# Designing a minibinder for a DUF503 protein

The target is a DUF503 domain-containing protein from Bacillota.

Target sequence: MVLIGMELTILIFDSYSLKDKRSVIKSILHKVKNQYNVSVAEVADMDTWNKAVLGVGIVGNNGVLCEKVLQKVIQFIESNYEVEVTEIEWYKY

Starting binder sequence: MSLAELRRRYRDLVELIGARPPDPEARAAIVEFAEVAIEIARAEGQPPERIRKLERILERLRRRQ

Backbone model:
Amino acid sequence: MVLIGMELTILIFDSYSLKDKRSVIKSILHKVKNQYNVSVAEVADMDTWNKAVLGVGIVGNNGVLCEKVLQKVIQFIESNYEVEVTEIEWYKY
Amino acid sequence: MSLAELRRRYRDLVELIGARPPDPEARAAIVEFAEVAIEIARAEGQPPERIRKLERILERLRRRQ
Repeated sequence: MVLIGMELTILIFDSYSLKDKRSVIKSILHKVKNQYNVSVAEVADMDTWNKAVLGVGIVGNNGVLCEKVLQKVIQFIESNYEVEVTEIEWYKY
Repeated sequence: MSLAELRRRYRDLVELIGARPPDPEARAAIVEFAEVAIEIARAEGQPPERIRKLERILERLRRRQ
């Protein structure tokens, strides 16, 4: 069994309130959960207006393939939202 | 500005933006962050479509000032 996770620090360019941030983060979580076989949640920075930390995890039997899926999640987020992934912390088990 | 200095400024701006509400100073920091991100992207040879996306974001941010 391979278990891989990542924490993504995300900066949201067009956020002017906690409501704006929550709307963007909810949309990201919903679409990622629907399009990829991963677990995803906001895990830190709940009080900031332009910054969030998302946790993403995947289980499988091939580490290279699992990591490829997580890289596609990052690409999806940066392609479909006006955000920047500023930091990635990896967890491999 | 060297790539190392750009990367340091990038990190400092993320800390600044994350620590404050979106007052005029925070909005200026977001504009500078977009500018620094574009310079890094060009220096690293990142894909043109990513650079163009950042440029569109920067133009929009400047108009809202």

Structures and outcomes alike are computational: each comes from a prediction, not a measurement.

## Variant 1

If the binder had aspartate in place of Gly18, asparagine in place of Pro22 and tyrosine in place of Ile57, would the predicted complex be more or less stable?

Result: Much less stable, so the starting design stays. There, binder Pro22 rests against target Tyr16 and Trp49, and binder Ile57 against target Phe13 and Glu82, while Gly18 makes little contact. The variant cannot be placed reliably, so its contacts offer no explanation.

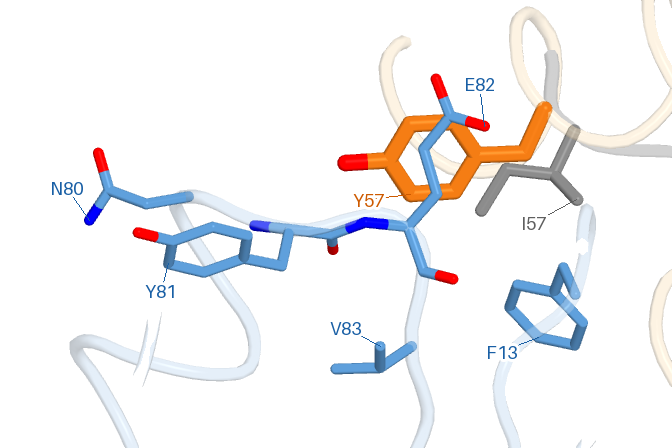
Tyrosine in place of Ile57 near target Phe13 and Glu82, with the old side chain gray, the new one orange and target residues blue. Only one of the repeated predictions is pictured each time, with dashes for its possible hydrogen bonds; the text follows the consensus of the predictions, so the two can differ.

## Variant 2

Does the binder gain or lose predicted affinity with leucine in place of Tyr10, lysine in place of Ile57 and tyrosine in place of Arg60?

Result: It loses a great deal. Originally, binder Tyr10 hydrogen-bonds to target Glu84, and binder Arg60 forms salt bridges with target Asp14 and Glu82. Their replacements cannot do the same, which may matter, but this variant's position on the target is also uncertain.

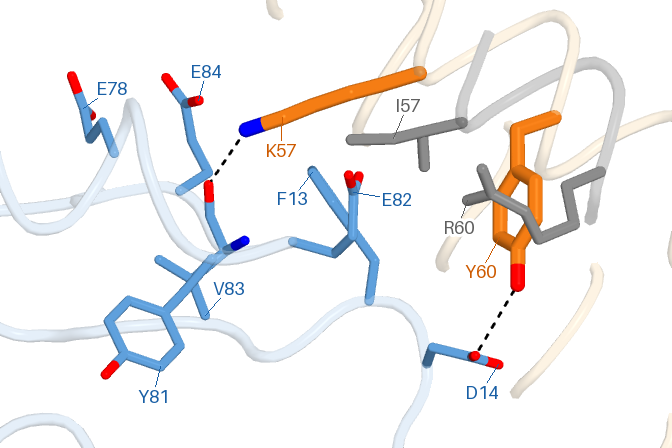
Lysine in place of Ile57 and tyrosine in place of Arg60, near target Phe13, Asp14 and Glu82.

## Variant 3

Do isoleucine in place of Ala34, glutamine in place of Ile57 and lysine in place of Arg60 help or harm predicted binding?

Result: They harm it. Binder Ile34 gains packing against target Phe13, and Gln57 hydrogen-bonds to target Glu82. However, binder Lys60 bridges only to that glutamate, and binder Leu54 and Leu61 leave Phe13. The losses may outweigh the gains.

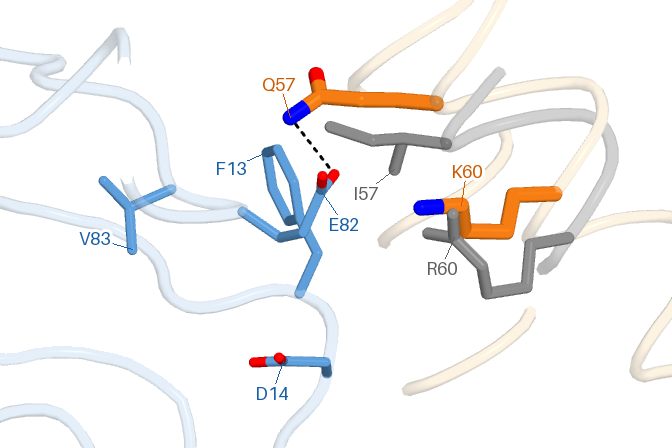
Glutamine in place of Ile57 and lysine in place of Arg60, near target Phe13, Asp14 and Glu82.

## Variant 4

Do glutamate in place of Pro21, tyrosine in place of Phe33 and histidine in place of Arg50 do anything to predicted binding?

Result: Yes, they weaken it greatly. Binder Tyr33 keeps the old ring's contacts, but Glu21 only grazes target Trp49, and His50 loses arginine's salt bridges to target Glu78 and Glu84. Shorter and mostly uncharged, histidine probably suits this acidic patch poorly, though its effect is not isolated.

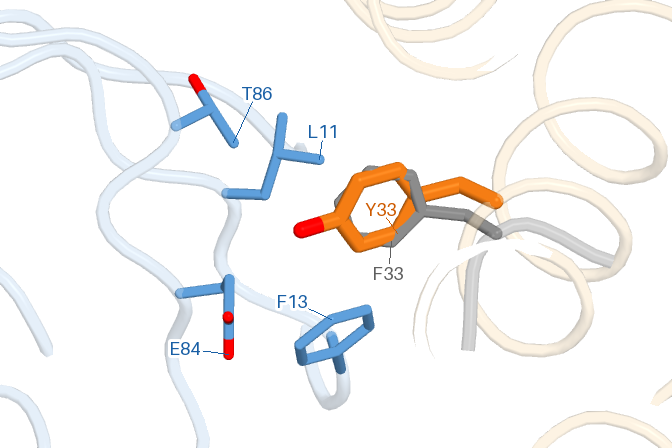
Tyrosine in place of Phe33, near target Leu11, Phe13, Glu84 and Thr86.

## Variant 5

Claim: phenylalanine in place of Gly18 makes a better predicted binder than the best design so far. Agree or disagree?

Result: Agree, far better, and Phe18 is carried forward. Glycine, on the binder's first helix, hardly reaches the target. The new ring lies against target Thr9, Leu11, Asn50 and Lys51, apparently filling unused space. Binder Arg20 and Ala26 also engage target Trp49 as binder Pro21 loosens its contact.

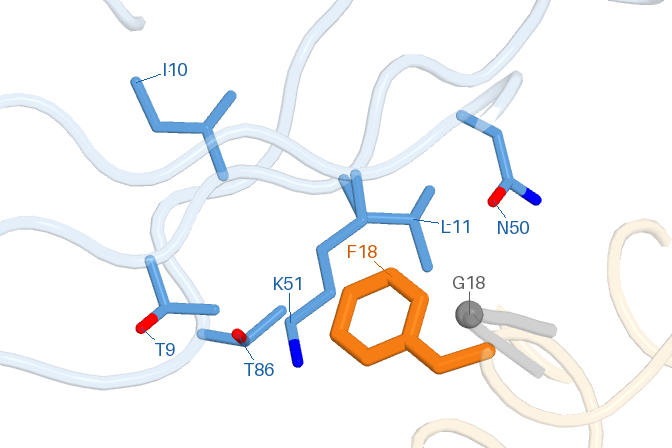
Phenylalanine in place of Gly18, near target Thr9, Leu11, Asn50 and Lys51.

## Variant 6

With glutamine in place of Ile30, would the modelled complex be more or less stable?

Result: Much less stable. This second-helix position trades packing against target Trp49 for a hydrogen bond to the backbone of target Asp14, and binder Ala26 and Leu54 lose their packing too. A polar amide seems to disturb these nonpolar surroundings.

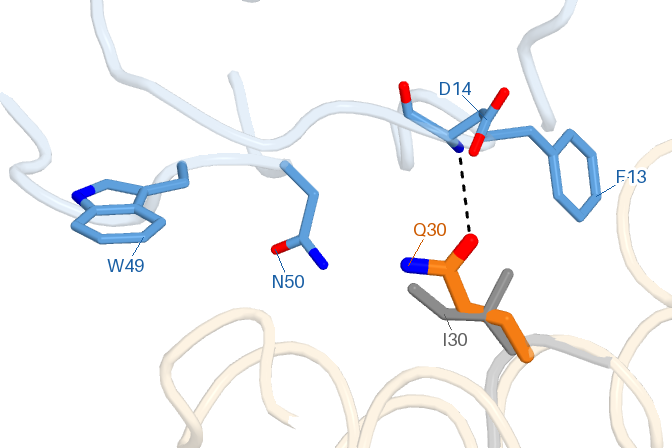
Glutamine in place of Ile30, near target Phe13, Asp14 and Trp49.

## Variant 7

Does valine in place of Ile30 bring a gain or a loss in predicted affinity?

Result: Neither, and Ile30 stays. Valine gives up target Trp49 and only brushes target Phe13. That suggests glutamine's trouble lies in its polarity or shape more than in the missing tryptophan contact.

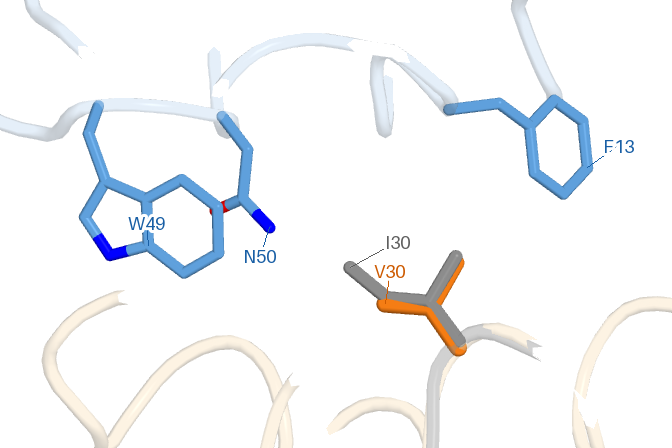
Valine in place of Ile30, near target Phe13 and Trp49.

## Variant 8

Do serine in place of Ala26, isoleucine in place of Ala43 and arginine in place of Lys53 help or harm computed binding?

Result: Neither, really, so none is kept. Like lysine, binder Arg53 hydrogen-bonds to the target backbone at Glu78, Ser79 and Tyr81. Binder Ser26 has less contact with target Trp49, and position 43 remains off the interface.

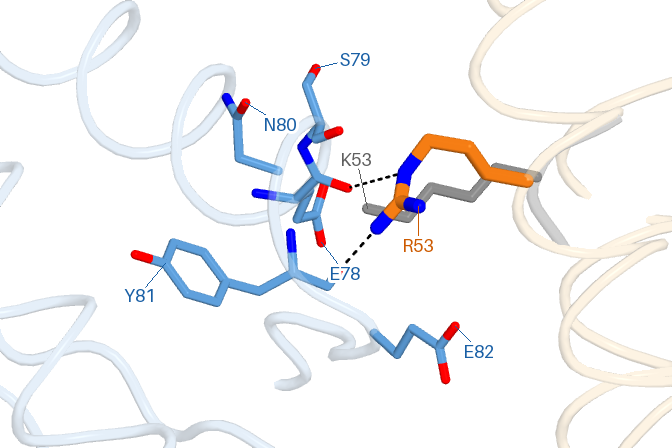
Arginine in place of Lys53, near target Glu78, Ser79 and Tyr81.

## Variant 9

Does arginine in place of Tyr10 affect predicted binding at all?

Result: Yes, it weakens it. Arginine gains a salt bridge to target Glu84 and a hydrogen bond to target Val85's backbone, but loses tyrosine's packing against target Glu84 and Thr86. Binder Arg50 also loses its bridge to target Glu78. The ring appears more useful than the added charge.

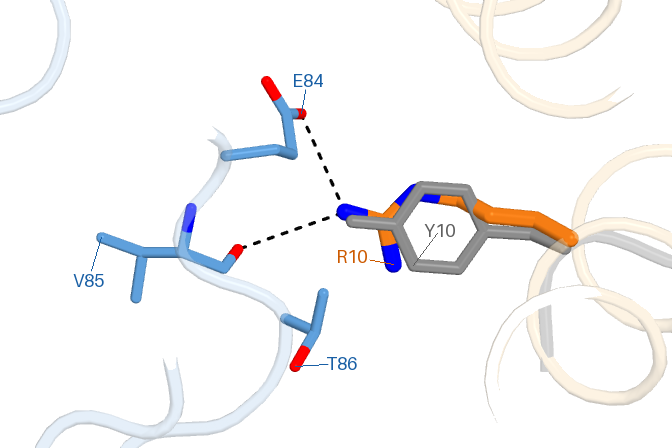
Arginine in place of Tyr10, near target Glu84, Val85 and Thr86.

## Variant 10

Claim: phenylalanine in place of Arg20 improves predicted binding. Agree or disagree?

Result: Disagree; it makes it worse. This loop residue loses its backbone hydrogen bond to target Trp49, and binder Ala26 also leaves that tryptophan. Since the bond comes from the backbone, the new side chain may act by shifting the loop.

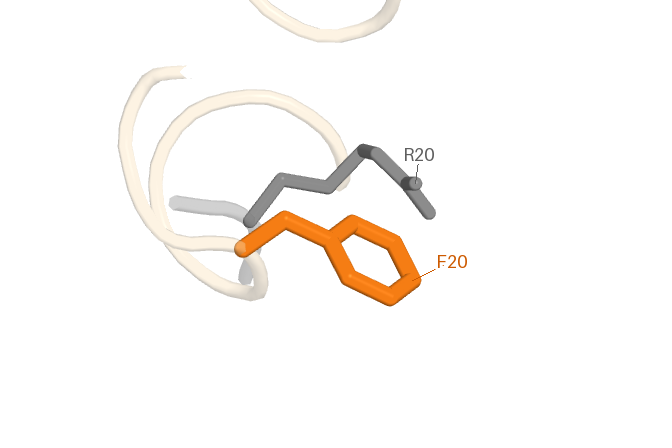
Phenylalanine in place of Arg20, with no target residue close enough to draw.

## Variant 11

With tyrosine in place of Leu54, is the binder predicted to be stronger or weaker than the best design so far?

Result: Neither, and Leu54 stays. Tyrosine preserves this third-helix contact with target Phe13 and adds packing and a hydrogen bond to target Glu84. Contacts shift at binder Lys53, possibly offsetting the gain.

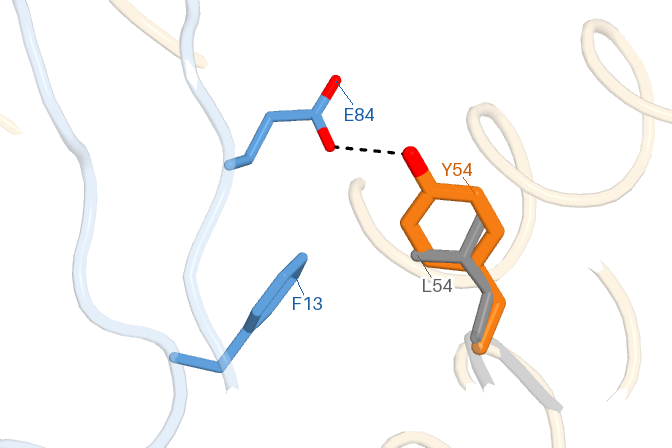
Tyrosine in place of Leu54, near target Phe13 and Glu84.

## Variant 12

Would arginine in place of Tyr10, serine in place of Ala26 and alanine in place of Glu49 make the modelled complex more or less stable?

Result: Less stable. Binder Arg10 again exchanges ring packing for polar contacts, Ser26 loses target Trp49, and binder position 49 has no lasting contact either way. Given variant 9, Arg10 could account for the decline.

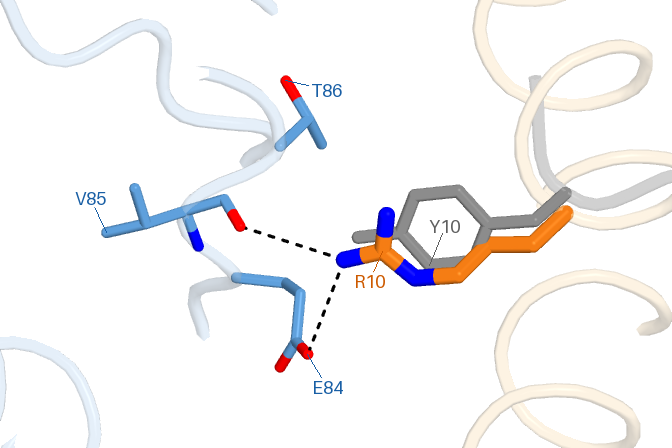
Arginine in place of Tyr10, beside target Glu84, Val85 and Thr86.

## Variant 13

Is predicted affinity gained or lost with asparagine in place of Phe18, asparagine in place of Arg50 and tyrosine in place of Arg64?

Result: Lost, by a wide margin. Of the ring's partners, binder Asn18 retains only target Lys51. The arginines' salt bridges to target Glu78, Glu84 and Asp14 also vanish. Lost packing and lost charge pairing may both contribute.

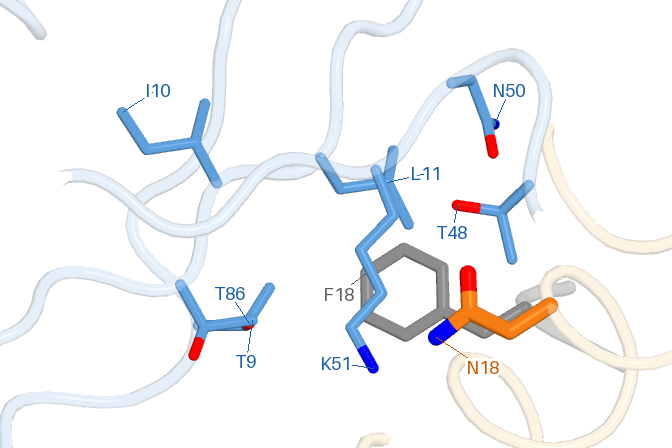
Asparagine in place of Phe18, near target Thr9, Leu11, Asn50 and Lys51.

## Variant 14

Do glycine in place of Arg20, glycine in place of Ala34 and leucine in place of Ile57 help or harm predicted binding?

Result: They harm it severely. The mutated positions keep their contacts, which therefore explain little, although binder Leu54 leaves target Phe13 and binder Lys53 loses target Ser79 and Glu82. The flexible glycines might loosen the loop and second helix.

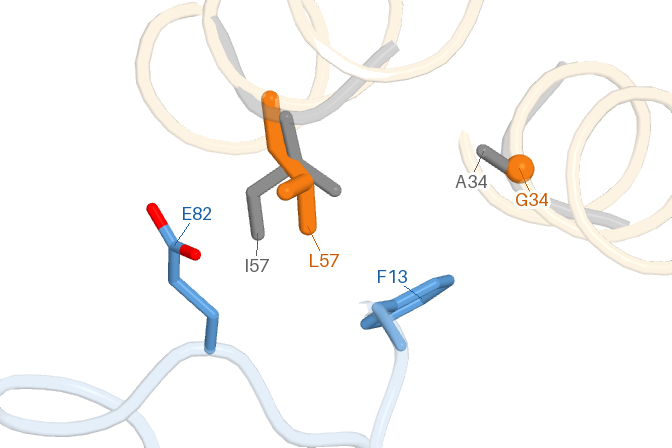
Leucine in place of Ile57 and glycine in place of Ala34, near target Phe13 and Glu82.

## Variant 15

Does threonine in place of Ile17 do anything to computed binding?

Result: Yes, it weakens it sharply. This first-helix position stops packing against target Leu11, and its backbone instead hydrogen-bonds to target Asn50. Binder Ala26 and Arg27 lose target Trp49 and Tyr16, respectively. Despite new contacts elsewhere, small, polar threonine seems a poor partner for the target's leucine.

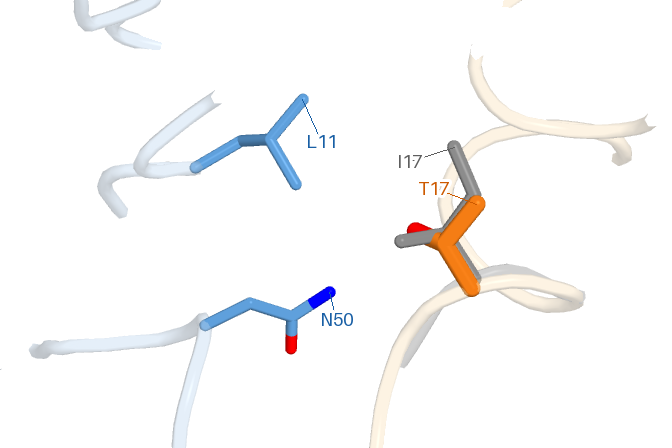
Threonine in place of Ile17, near target Leu11 and Asn50.

## Variant 16

Claim: isoleucine in place of Phe18, alanine in place of Pro21 and proline in place of Arg27 improve predicted binding. Agree or disagree?

Result: Disagree; it is far worse. Binder Ile18, though nonpolar, reaches only target Lys51. Binder Pro27 loses target Tyr16 and may distort the second helix, while binder Arg20 and Ala26 release target Trp49. No single mutation can be blamed.

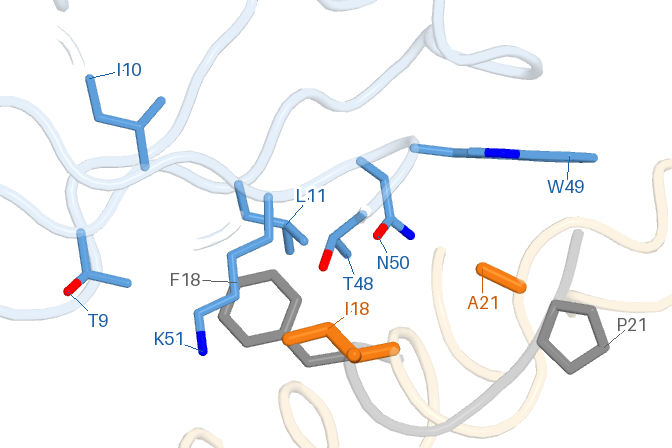
Isoleucine in place of Phe18 and alanine in place of Pro21, near target Leu11, Trp49 and Lys51.

## Variant 17

Do arginine in place of Tyr10, leucine in place of Phe33 and asparagine in place of Ile57 give a stronger or weaker predicted binder?

Result: A much weaker one. Binder Arg10 forms a salt bridge to target Glu84, but binder Arg50 loses its own, and Leu33 no longer reaches that glutamate. Binder Asn57 keeps isoleucine's contacts, though its amide may suit target Phe13 less well.

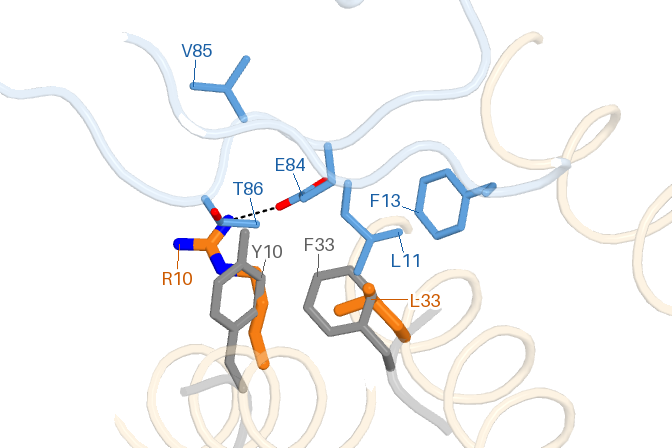
Leucine in place of Phe33 and arginine in place of Tyr10, near target Leu11, Phe13 and Glu84.

## Variant 18

With tryptophan in place of Arg7, arginine in place of Lys53 and lysine in place of Arg60, would the predicted complex be more or less stable?

Result: More stable, and all three are carried forward. Binder Arg53 keeps the hydrogen bonds to the target backbone and moves its packing from target Glu82 to Ser79. Binder Lys60 adds packing to the Glu82 salt bridge, and Ile30 gains target Phe13. Position 7 makes no lasting contact before or after. The credit cannot be divided among the mutations.

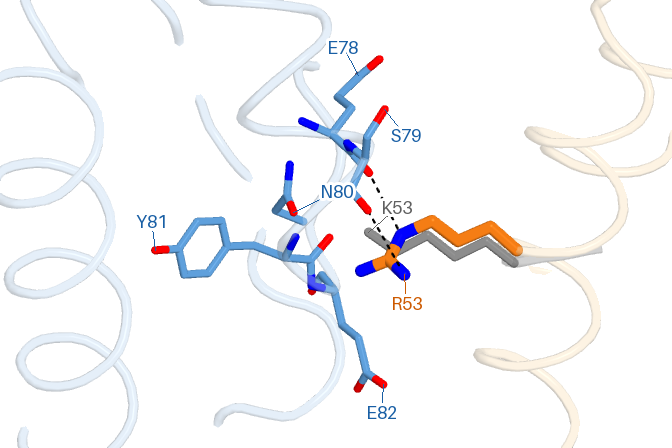
Arginine in place of Lys53, near target Glu78, Ser79, Tyr81 and Glu82.

## Variant 19

Does the binder gain or lose predicted affinity with arginine in place of Pro22?

Result: It loses affinity. Arginine keeps target Trp49 but gives up target Tyr16. Binder Arg20 and Ala26 leave Trp49, and binder Phe18 loses target Asn50. Rigid proline probably holds the loop in a shape that supports these contacts.

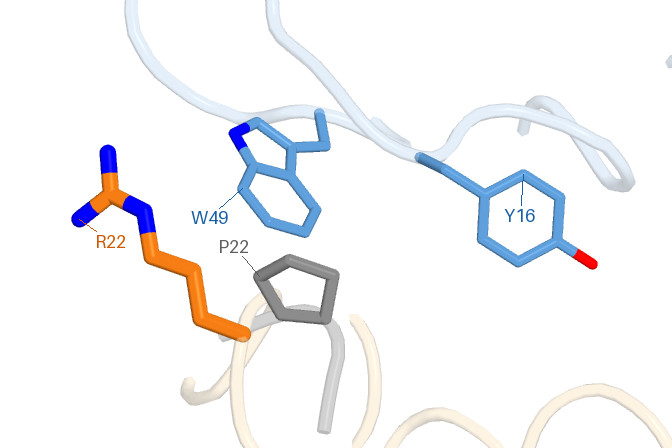
Arginine in place of Pro22, near target Tyr16 and Trp49.

## The final design

The overall best is variant 18, carrying Trp7, Phe18, Arg53 and Lys60. It is predicted to bind far better than the start, with a confidently modelled interface.

Final sequence: MSLAELWRRYRDLVELIFARPPDPEARAAIVEFAEVAIEIARAEGQPPERIRRLERILEKLRRRQ

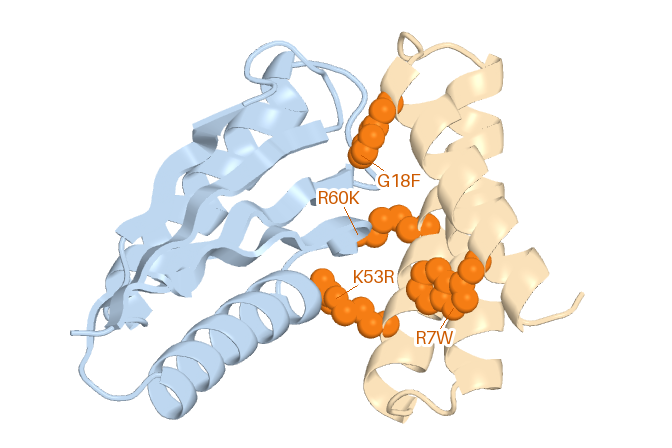
The final complex, with the target pale blue, the binder pale orange and side chains that differ from the start as orange spheres.

## What this target wants

The predictions favor nonpolar packing from the binder's first helix onto the target's strands: phenylalanine at 18, isoleucine at 17 and tyrosine at 10. Around target Trp49, they favor binder Arg20 and Pro22 in the loop and a nonpolar residue at 30, either isoleucine or valine.

Binder Phe33, Leu54, Ile57 and Leu61 surround target Phe13, with tyrosine tolerated at 54. Positive side chains at binder positions 50, 53, 60 and 64 meet the target's acidic residues and exposed backbone. Support for both groups comes mostly from contacts and combined mutations, so it is less direct.

The predictions disfavor disturbing the loop or trading nonpolar packing for polar contacts: at binder positions 10, 17 and 30, that trade gives a worse design despite a new hydrogen bond.